# Tuning an antibody Fv against a Micromonospora flavin reductase

Target, flavin reductase from Micromonospora: MTDGAERPGVRADEHAPTTPGWNCGSCGEEWPCATKRGRLLAEYGGDRAMLSVYLGSCLAAATEDLRTAPVMSLQDRFIGWIPRRR

Starting antibody: VH: EVQLQESGPGLVKPSETLSLTCTVSGDPDSIQNWNWIRQPPGRALEWMGYIMSFGIKLYSLSLRSRITISRDTSKNQYSLRLSSVTAADTAMYYCALLSPKPDNKDYWGQGTTVTVSS VL: DIVLTQSPSSLSASVGDRVTITCRASESILWWDYSFLHWFQQKPGKAPKLLIYLMDVLPSGVPSRFSGSGSGTDFTLTISSLQPEDFATYYCQQDFTRPATFGQGTKLEIK

Backbone model:
Amino acid sequence: MTDGAERPGVRADEHAPTTPGWNCGSCGEEWPCATKRGRLLAEYGGDRAMLSVYLGSCLAAATEDLRTAPVMSLQDRFIGWIPRRR
Amino acid sequence: EVQLQESGPGLVKPSETLSLTCTVSGDPDSIQNWNWIRQPPGRALEWMGYIMSFGIKLYSLSLRSRITISRDTSKNQYSLRLSSVTAADTAMYYCALLSPKPDNKDYWGQGTTVTVSS
Amino acid sequence: DIVLTQSPSSLSASVGDRVTITCRASESILWWDYSFLHWFQQKPGKAPKLLIYLMDVLPSGVPSRFSGSGSGTDFTLTISSLQPEDFATYYCQQDFTRPATFGQGTKLEIK
Repeated sequence: MTDGAERPGVRADEHAPTTPGWNCGSCGEEWPCATKRGRLLAEYGGDRAMLSVYLGSCLAAATEDLRTAPVMSLQDRFIGWIPRRR
Repeated sequence: EVQLQESGPGLVKPSETLSLTCTVSGDPDSIQNWNWIRQPPGRALEWMGYIMSFGIKLYSLSLRSRITISRDTSKNQYSLRLSSVTAADTAMYYCALLSPKPDNKDYWGQGTTVTVSS
Repeated sequence: DIVLTQSPSSLSASVGDRVTITCRASESILWWDYSFLHWFQQKPGKAPKLLIYLMDVLPSGVPSRFSGSGSGTDFTLTISSLQPEDFATYYCQQDFTRPATFGQGTKLEIK
């Protein structure tokens, strides 16, 4: 198994956060990155409320690590992007 | 279906370390975070902390200096260590999964009682 | 930290009654459209069970007689017509930007 030269969608394609910086370990963008957001919406299958509980837990942990970030910015980043209506 | 089982010693001496293990069976890919929650006899629930599937941890402020939660990635197990215990740590201890994806319901172990006594 | 205060501490009621239980947070836990306030039910000798999350969302399998409402600090659990299996202790919980906390509990007893 190689990194980007072999098969995508294994460990290198996990899009998990690194800590304490909370950047995506796969793409380097702020977590949750665009790829992770799309996967989370699919995995929760329209249960936006339960997704908000999960990401709220992530936000609580991230707030402990990202102490210099504005709270409203972290709120928007972790849960504000979730679609409210369809 | 997801099932949880707590295990560990039921009796711990004061000043020693309480150690518990939670073993999870069922679909491990649905598991997002693992909580430890305790309840002293006749008292309210107390959230202790969690660990997430990617290893991120958060602890209650009152326990932060004494608690460690960890996961054994090879075994679908995660553990609780609470150091320097006193009689106030006597409680029923639960592990719980509060955000499993497939059915969006919570899962709890049946609980294990830990008594801190000489 | 965020303190959750439940009222009443205990309550006696009859089957068929409408019951309300309140939970007050020491600071707002409303964030955009979400109040990060959850309710759990616990029967004697049993582990707790999630009853309501994000103030007013019922998990699959929870009877529709349970409902939640509230604001950023004041929250209410309502049971519209009490059934024999509803006699239990109820806890509110928050998990808003800081470590989670539980309220002290409300014991609902049969009259």

The site is largely helical. The heavy chain meets target Glu43, Tyr44, the stretch from Met50 to Glu64 and a loop bearing Pro17 and Trp22. The light chain covers target Ala49, Val53, Gln75, Ile79 and Arg84. Residues are numbered sequentially along each chain, without an antibody numbering scheme.

All structures and outcomes here are computed predictions, and none comes from an assay.

## Heavy Leu98→Phe, light Asp33→Glu/Tyr53→Phe/Leu54→Tyr

Q: Light Asp33 pairs with target Arg84, light Tyr53 and Leu54 rest on target Ala49 and Val53, and heavy Leu98 has no stable contact. What do these mostly larger replacements do?

A: The variant is a far poorer predicted binder than the start and has no reliable pose. Crowding at light 54 is one possibility, but the four mutations cannot be separated.

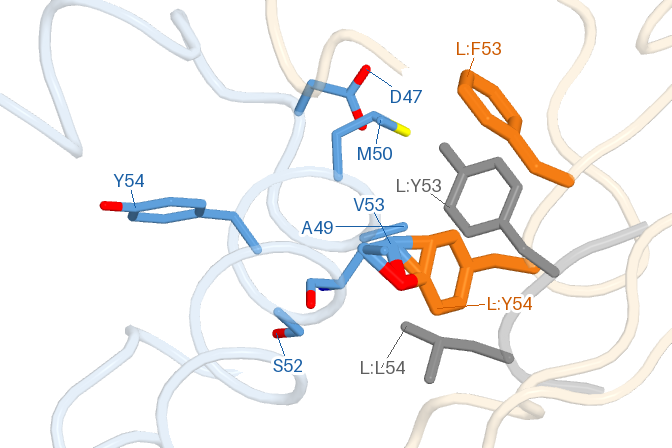
Light Leu54→Tyr/Tyr53→Phe, with old side chains gray, new ones orange and target residues, including Ala49, Met50 and Val53, blue. Dashes in these pictures mark polar contacts in a single prediction; the text follows the consensus of the predictions, so the two can differ.

## Heavy Tyr50→Gln/Phe54→Trp/Ile56→Val, light Asp33→Lys

Q: Heavy Tyr50 hydrogen-bonds to the backbone of target Ser57, while heavy Phe54 and Ile56 cover target Ala16, Pro17 and Trp22. What if all three change and light Asp33 reverses its charge?

A: Predicted binding falls far below the start, and no dependable structure emerges. Losing the heavy Tyr50 ring and putting lysine near target Arg84 could both contribute.

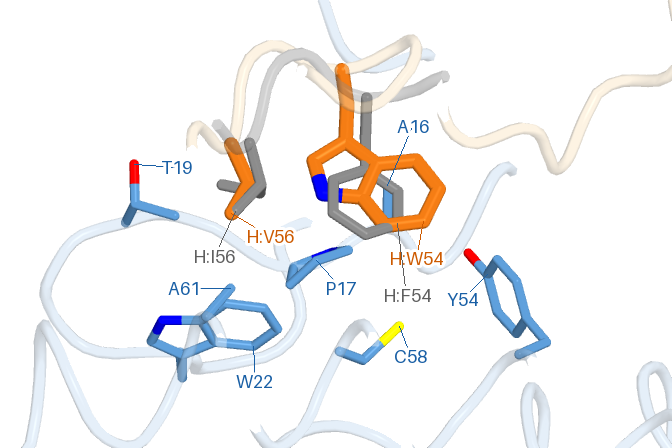
Heavy Phe54→Trp/Ile56→Val near target Ala16, Pro17 and Trp22.

## Light Phe36→Leu/Tyr53→Phe/Leu54→Phe/Arg98→Ala

Q: Light Phe36 lies against target Ile79, light Tyr53 and Leu54 share target Ala49 and Val53, and light Arg98 grazes target Ala60. How does this nonpolar set fare?

A: It is a much poorer predicted binder than the start. Its placement is uncertain, so a bad fit for the ring at light 54 is only a guess.

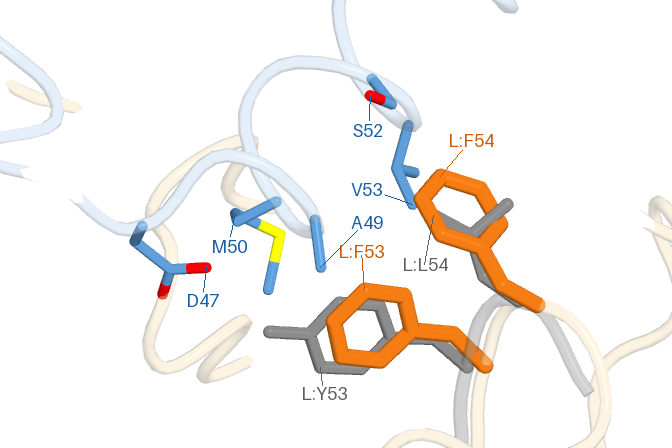
Light Leu54→Phe/Tyr53→Phe overlaid on the earlier pose, beside target Ala49, Met50 and Val53.

## Heavy Phe54→Tyr, light Trp31→Phe

Q: Heavy Phe54 touches target Ala16 and Pro17. Light Trp31 leans on target Ile79 and hydrogen-bonds to Gln75. What comes of changing both rings?

A: The result is a better predicted binder, and both mutations are kept. Heavy Tyr54 retains its packing, reaches target Glu14 and hydrogen-bonds to Lys36. Light Phe31 holds the same patch without the hydrogen bond. The added hydroxyl plausibly helps by meeting the polar edge of a nonpolar surface, though neither mutation is tested alone.

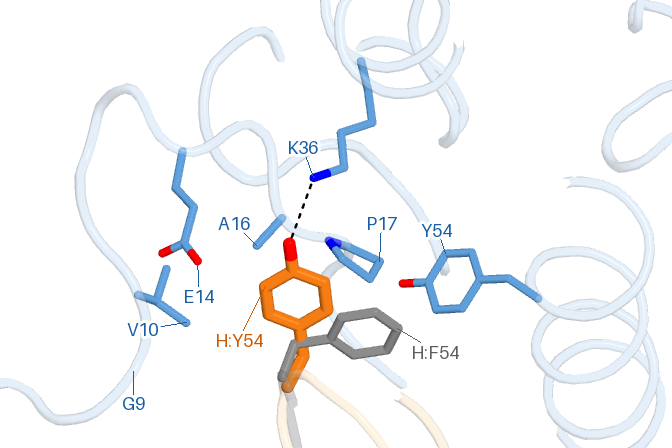
Heavy Phe54→Tyr among target Glu14, Ala16, Pro17 and Lys36.

## Heavy Leu58→Asp, light Phe31→Ser

Q: Heavy Leu58 sits against target Ala60 and Glu64, and light Phe31 against target Gln75 and Ile79. What happens with small polar residues here?

A: The variant is a far poorer predicted binder than the best design so far, with no trustworthy pose. Both mutations remove nonpolar surface, and the aspartate may repel target Glu64.

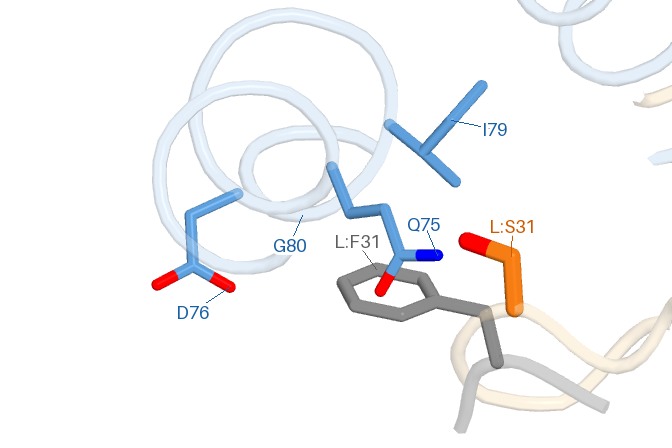
Light Phe31→Ser beside target Gln75 and Ile79.

## Heavy Leu58→Tyr/Lys101→Pro, light Phe31→Trp/Trp32→Phe

Q: Heavy Lys101 forms a salt bridge with target Glu43, and heavy Leu58 meets target Ala60 and Glu64. Light Phe31 covers target Gln75 and Ile79, while light Trp32 brushes target Gly80. What does replacing all four do?

A: It makes a much poorer predicted binder. The new rings preserve their packing, and light Phe32 adds target Arg84, but proline cannot pair with target Glu43. That loss may matter, as may a lost hydrogen bond from heavy Ser53 to target Tyr54.

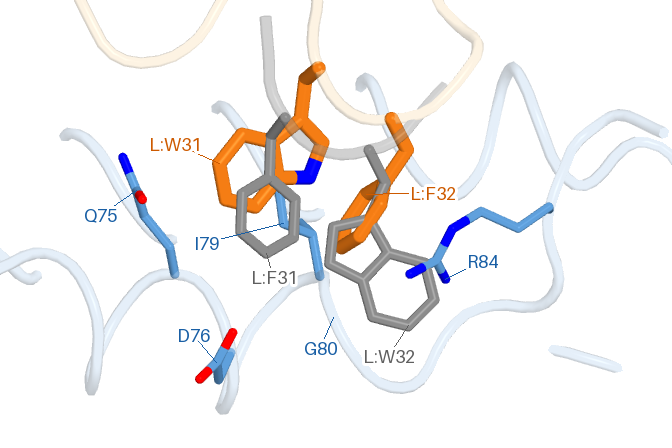
Light Phe31→Trp/Trp32→Phe near target Gln75, Ile79, Gly80 and Arg84.

## Heavy Met52→Val/Pro102→Arg, light Phe31→Gln/Tyr34→Phe

Q: Heavy Met52 spans target Tyr54, Ser57 and Cys58, and heavy Pro102 skims target Asp47. Light Phe31 meets target Gln75 and Ile79, and light Tyr34 target Ser52. Where does this variant land?

A: Predicted binding is about unchanged, and the mutations are not kept. Heavy Val52 loses most of its packing and heavy Arg102 finds no partner. Light Gln31, however, hydrogen-bonds to target Gln75 and reaches Met72, while light Phe34 keeps target Ser52. Gains and losses may cancel.

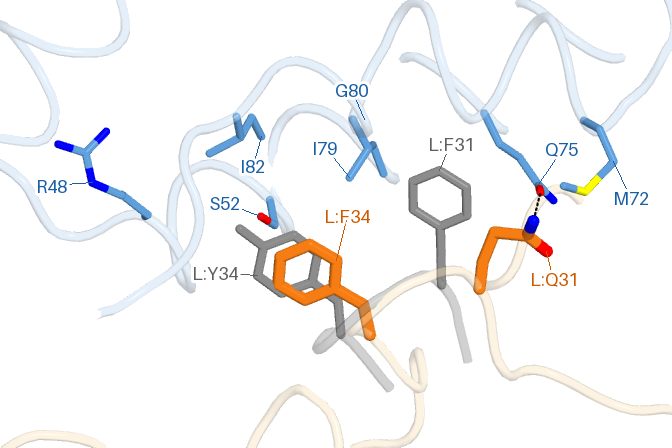
Light Tyr34→Phe/Phe31→Gln with target Ser52, Met72 and Gln75.

## Heavy Tyr54→Arg/Pro100→Leu

Q: Heavy Tyr54 covers target Glu14, Ala16 and Pro17 and bonds to Lys36, while heavy Pro100 touches target Met50. How do arginine and leucine compare?

A: They give a poorer predicted binder. Heavy Arg54 gains a salt bridge to target Glu14, and heavy Leu100 engages target Tyr44 and Tyr54. These gains apparently do not repay the contacts lost, including those with target Pro17 and Lys36.

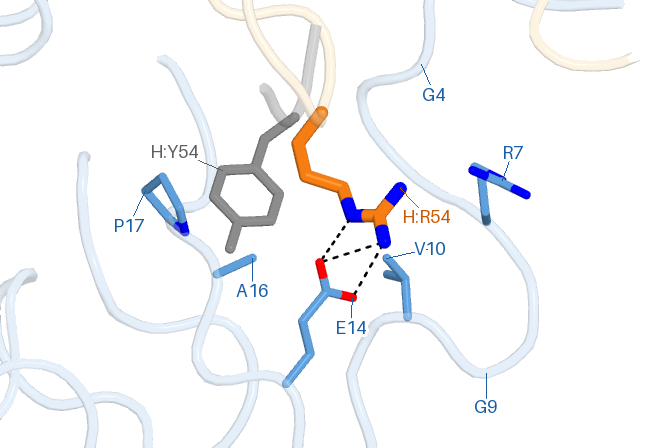
Heavy Tyr54→Arg near target Glu14, Ala16 and Pro17.

## Heavy Pro102→Gly, light Phe31→Tyr

Q: Heavy Pro102 hardly reaches target Asp47, and light Phe31 rests on target Gln75 and Ile79. What do a looser backbone and an added hydroxyl bring?

A: This better predicted binder becomes the best design so far. Light Tyr31 extends its packing to target Met72, Asp76 and Gly80 and hydrogen-bonds to Asp76. The wider footprint may explain the gain, although heavy Gly102, with no lasting contact itself, could help its loop settle.

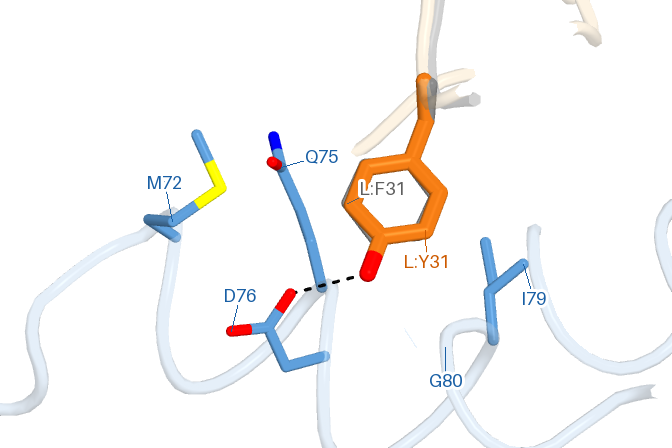
Light Phe31→Tyr among target Met72, Gln75, Asp76 and Ile79.

## Heavy Ile31→Leu/Ile56→Met, light Phe96→Asn/Pro99→His

Q: Heavy Ile31 has no regular partner, and heavy Ile56 meets target Pro17 and Trp22. Light Phe96 lies on target Gln75, and light Pro99 grazes target Glu64. What is the net effect?

A: The variant is a poorer predicted binder. Heavy Leu31 reaches target Tyr54 and heavy Met56 adds target Thr19, but light Asn96 leaves target Gln75. Losing that aromatic cover may outweigh the additions.

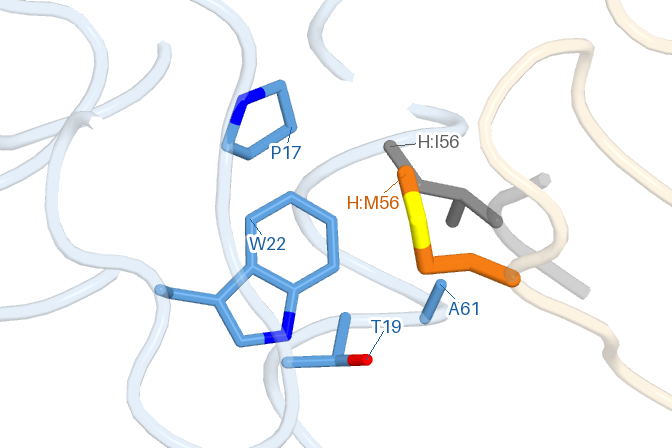
Heavy Ile56→Met beside target Pro17, Thr19 and Trp22.

## Heavy Ser99→Tyr, light Phe36→Tyr/Leu54→Lys/Phe96→Ser

Q: Heavy Ser99 touches target Tyr54, while light Phe36, Leu54 and Phe96 together cover target Ala49, Val53, Gln75 and Ile79. What follows when this light-chain surface turns more polar?

A: A poorer predicted binder results, in a different pose. Heavy Tyr99 and light Tyr36 gather around target Met72, and light Lys54 holds nothing. Weakened nonpolar packing probably stops favoring the original placement.

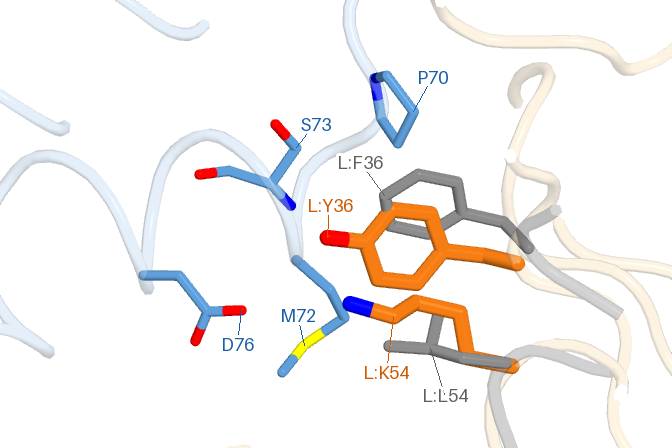
Light Phe36→Tyr/Leu54→Lys with target Pro70, Met72 and Ser73, the earlier binder overlaid on the variant's pose.

## Heavy Tyr54→His/Leu98→Ile, light Tyr31→Arg/Pro99→Val

Q: Heavy Tyr54 and light Tyr31 both pack broadly, bonding to target Lys36 and Asp76 respectively. Heavy Leu98 and light Pro99 make only glancing contacts. How do their replacements perform?

A: They produce a far poorer predicted binder. Heavy His54 keeps only target Pro17, and light Arg31 offers just a hydrogen bond to target Gln75. Shrinking both aromatic patches is the likely cost, despite a new salt bridge from light Arg98 to target Glu64.

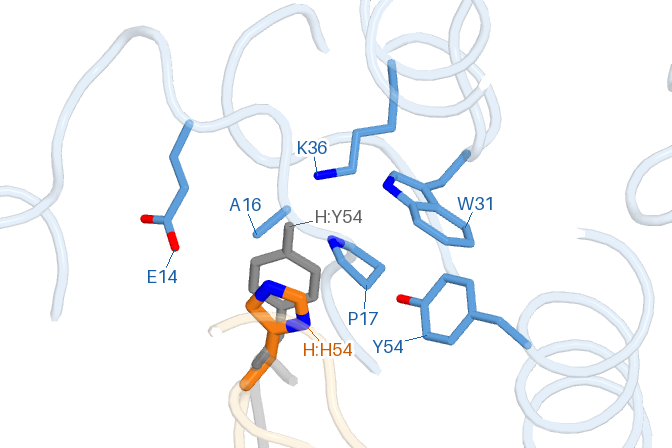
Heavy Tyr54→His near target Glu14, Pro17 and Lys36.

## Heavy Pro100→Leu/Lys105→Arg, light Tyr31→Phe/Trp32→Asn

Q: Heavy Pro100 brushes target Met50, and heavy Lys105 has no stable contact. Light Tyr31 bonds to target Asp76, and light Trp32 leans on target Arg84. What do these four mutations yield?

A: The variant is a better predicted binder, and all four carry forward. Light Phe31 loses the hydrogen bond but keeps most of its packing. Light Asn32 bonds to the backbone of target Ile79 and Ile82, suggesting that a small amide suits this exposed main chain. The heavy mutations add little direct contact.

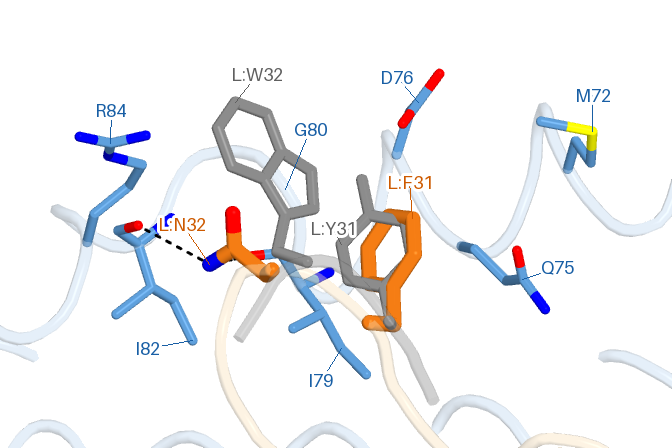
Light Tyr31→Phe/Trp32→Asn with target Asp76, Ile79, Ile82 and Arg84.

## Heavy Ile31→Arg/Ser53→Asp, light Asp33→Gly/Tyr34→Phe

Q: Heavy Ile31 lacks a partner, and heavy Ser53 hydrogen-bonds to target Tyr54. Light Asp33 pairs with target Arg84, and light Tyr34 bonds to the backbone of target Ala49. What does redistributing the charges do?

A: It gives a better predicted binder, now the best design so far. Heavy Arg31 forms a salt bridge with target Glu43, lies along target Tyr44 and Tyr54, and hydrogen-bonds to the latter. Heavy Asp53 both bonds and packs against that same tyrosine. Light Gly33 gives up its salt bridge, while light Phe34 loses its hydrogen bond and reaches target Arg48. The new heavy-chain network plausibly outweighs these losses, even with positive target Lys36 near the arginine.

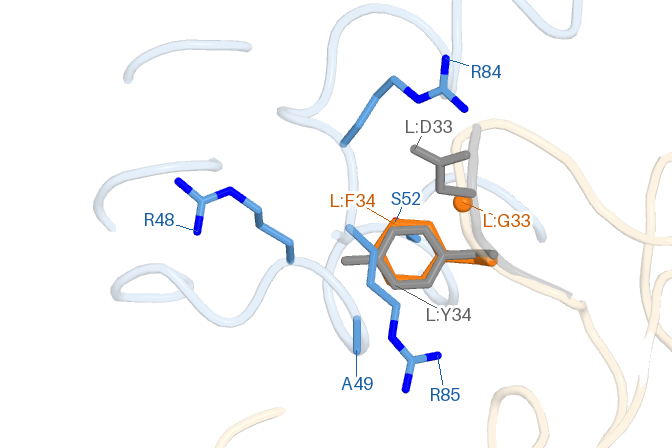
Light Tyr34→Phe/Asp33→Gly near target Arg48, Ala49, Arg84 and Arg85.

## Heavy Met52→Lys/Lys101→His, light Asn32→Thr/Tyr53→Ile

Q: Heavy Met52 covers target Tyr54, Ser57 and Cys58, and heavy Lys101 pairs with target Glu43. Light Asn32 bonds to the target backbone, and light Tyr53 meets target Ala49 and Met50. What happens when all are exchanged?

A: Predicted binding drops sharply, leaving no reliable pose to inspect. Burying a charge at heavy 52 and losing the salt bridge are plausible causes.

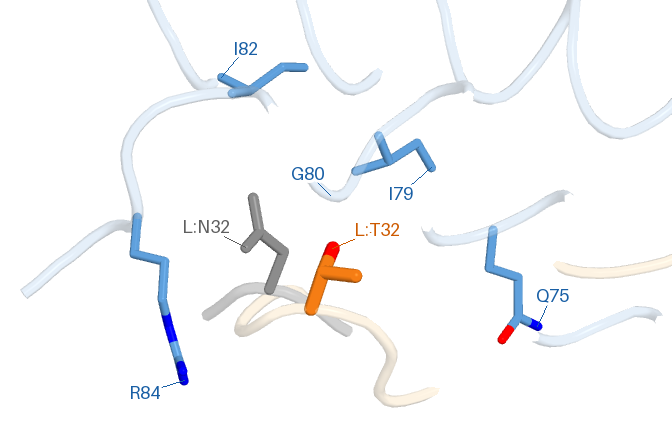
Light Asn32→Thr overlaid on the earlier pose, beside target Ile79, Gly80 and Ile82.

## Heavy Met52→Pro/Tyr54→Met/Ile56→Pro, light Phe31→Trp

Q: These heavy CDR-H2 residues contact target Cys58, Pro17 and Trp22, among others, and light Phe31 sits by target Ile79. How does the rebuilt loop fare?

A: The variant is a far poorer predicted binder and cannot be placed with confidence. Two prolines may distort the loop, and methionine lacks the hydroxyl that bonds to target Glu14 and Lys36.

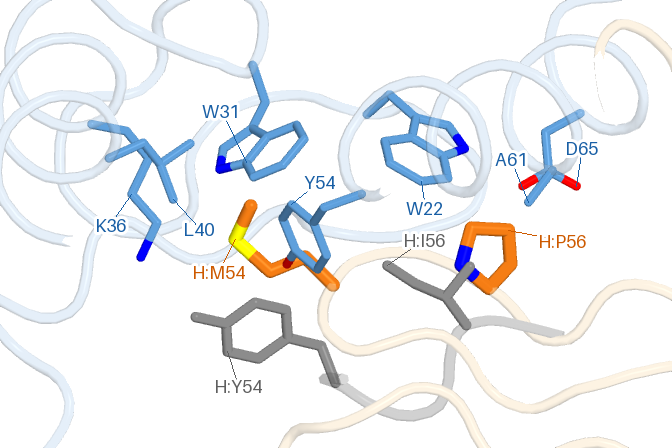
Heavy Tyr54→Met/Ile56→Pro overlaid on the earlier pose, near target Trp22 and Lys36.

## Heavy Met52→Ile, light Phe34→Leu

Q: Heavy Met52 reaches target Tyr54, Ser57 and Cys58, and light Phe34 lies among target Arg48, Ala49, Ser52 and Arg85. What do other nonpolar shapes do here?

A: They make a poorer predicted binder. Heavy Ile52 misses target Tyr54, which also loses its bond to heavy Arg31, and light Leu34 only skims the surface. Reach and shape seem to matter beyond hydrophobicity.

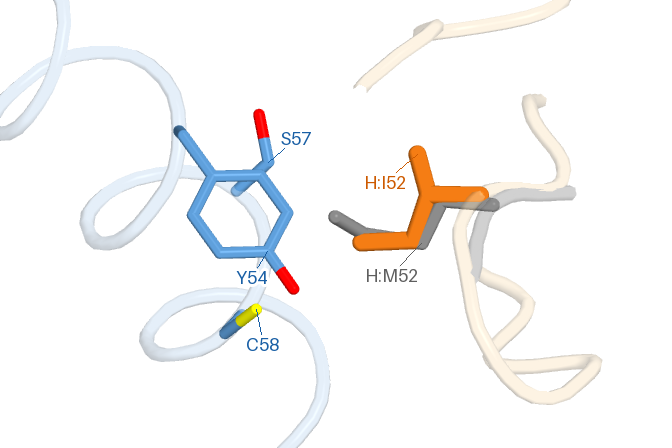
Heavy Met52→Ile beside target Tyr54, Ser57 and Cys58.

## Heavy Ser30→Asp, light Leu54→Trp

Q: Heavy Ser30 hydrogen-bonds to target Glu43, and light Leu54 rests on target Ala49 and Val53. What do an acid and a large ring change?

A: The outcome is a much poorer predicted binder. Heavy Asp30 loses the bond, probably repelled by target Glu43. Light Trp54 adds target Met50, but its bulk may shift the light chain, whose Thr97 loses a hydrogen bond to target Gln75.

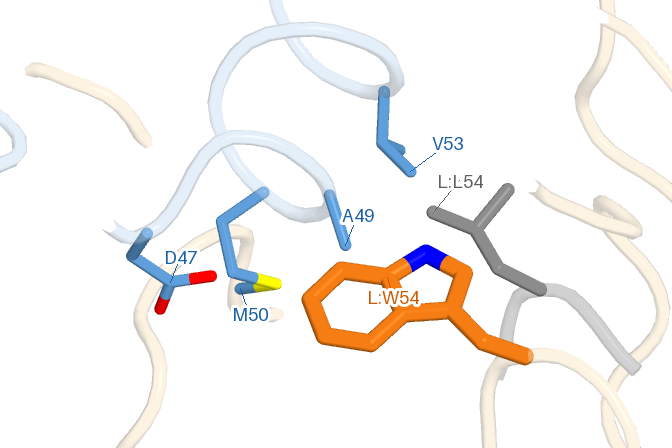
Light Leu54→Trp near target Ala49, Met50 and Val53.

## The resulting design and what the target wants

The best design overall carries heavy Ile31→Arg/Ser53→Asp/Phe54→Tyr/Pro100→Leu/Pro102→Gly/Lys105→Arg and light Trp31→Phe/Trp32→Asn/Asp33→Gly/Tyr34→Phe. It is a far better predicted binder than the start, with a confidently modelled interface.

Its sequence: VH: EVQLQESGPGLVKPSETLSLTCTVSGDPDSRQNWNWIRQPPGRALEWMGYIMDYGIKLYSLSLRSRITISRDTSKNQYSLRLSSVTAADTAMYYCALLSLKGDNRDYWGQGTTVTVSS VL: DIVLTQSPSSLSASVGDRVTITCRASESILFNGFSFLHWFQQKPGKAPKLLIYLMDVLPSGVPSRFSGSGSGTDFTLTISSLQPEDFATYYCQQDFTRPATFGQGTKLEIK

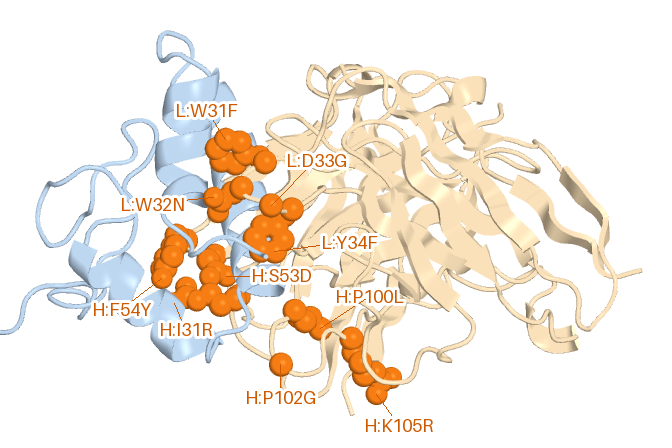
The whole final complex, with the target pale blue, the binder pale orange and side chains that differ from the start as orange spheres.

On the heavy chain, the predictions favor hydrogen-bond donors and positive charge around target Glu43, supplied by heavy Ser30, Arg31 and Lys101. Target Tyr54 suits a long, flexible methionine at heavy 52 and a hydrogen-bonding partner at heavy 53. Tyrosine at heavy 54 offers a ring to target Pro17 and a hydroxyl to target Glu14 and Lys36. Heavy Tyr50, Ile56 and Leu58 complete the packing.

On the light chain, they favor phenylalanine or tyrosine at 31 and 34, a small amide at 32 for the target backbone, rings at 36, 53 and 96, and a modest leucine at 54.

They disfavor acids facing target Glu43 or Glu64, prolines in heavy CDR-H2, bulky or charged residues at light 54, and trading away the broad packing of heavy Tyr54. Because every variant combines mutations, each preference for a single position remains an inference.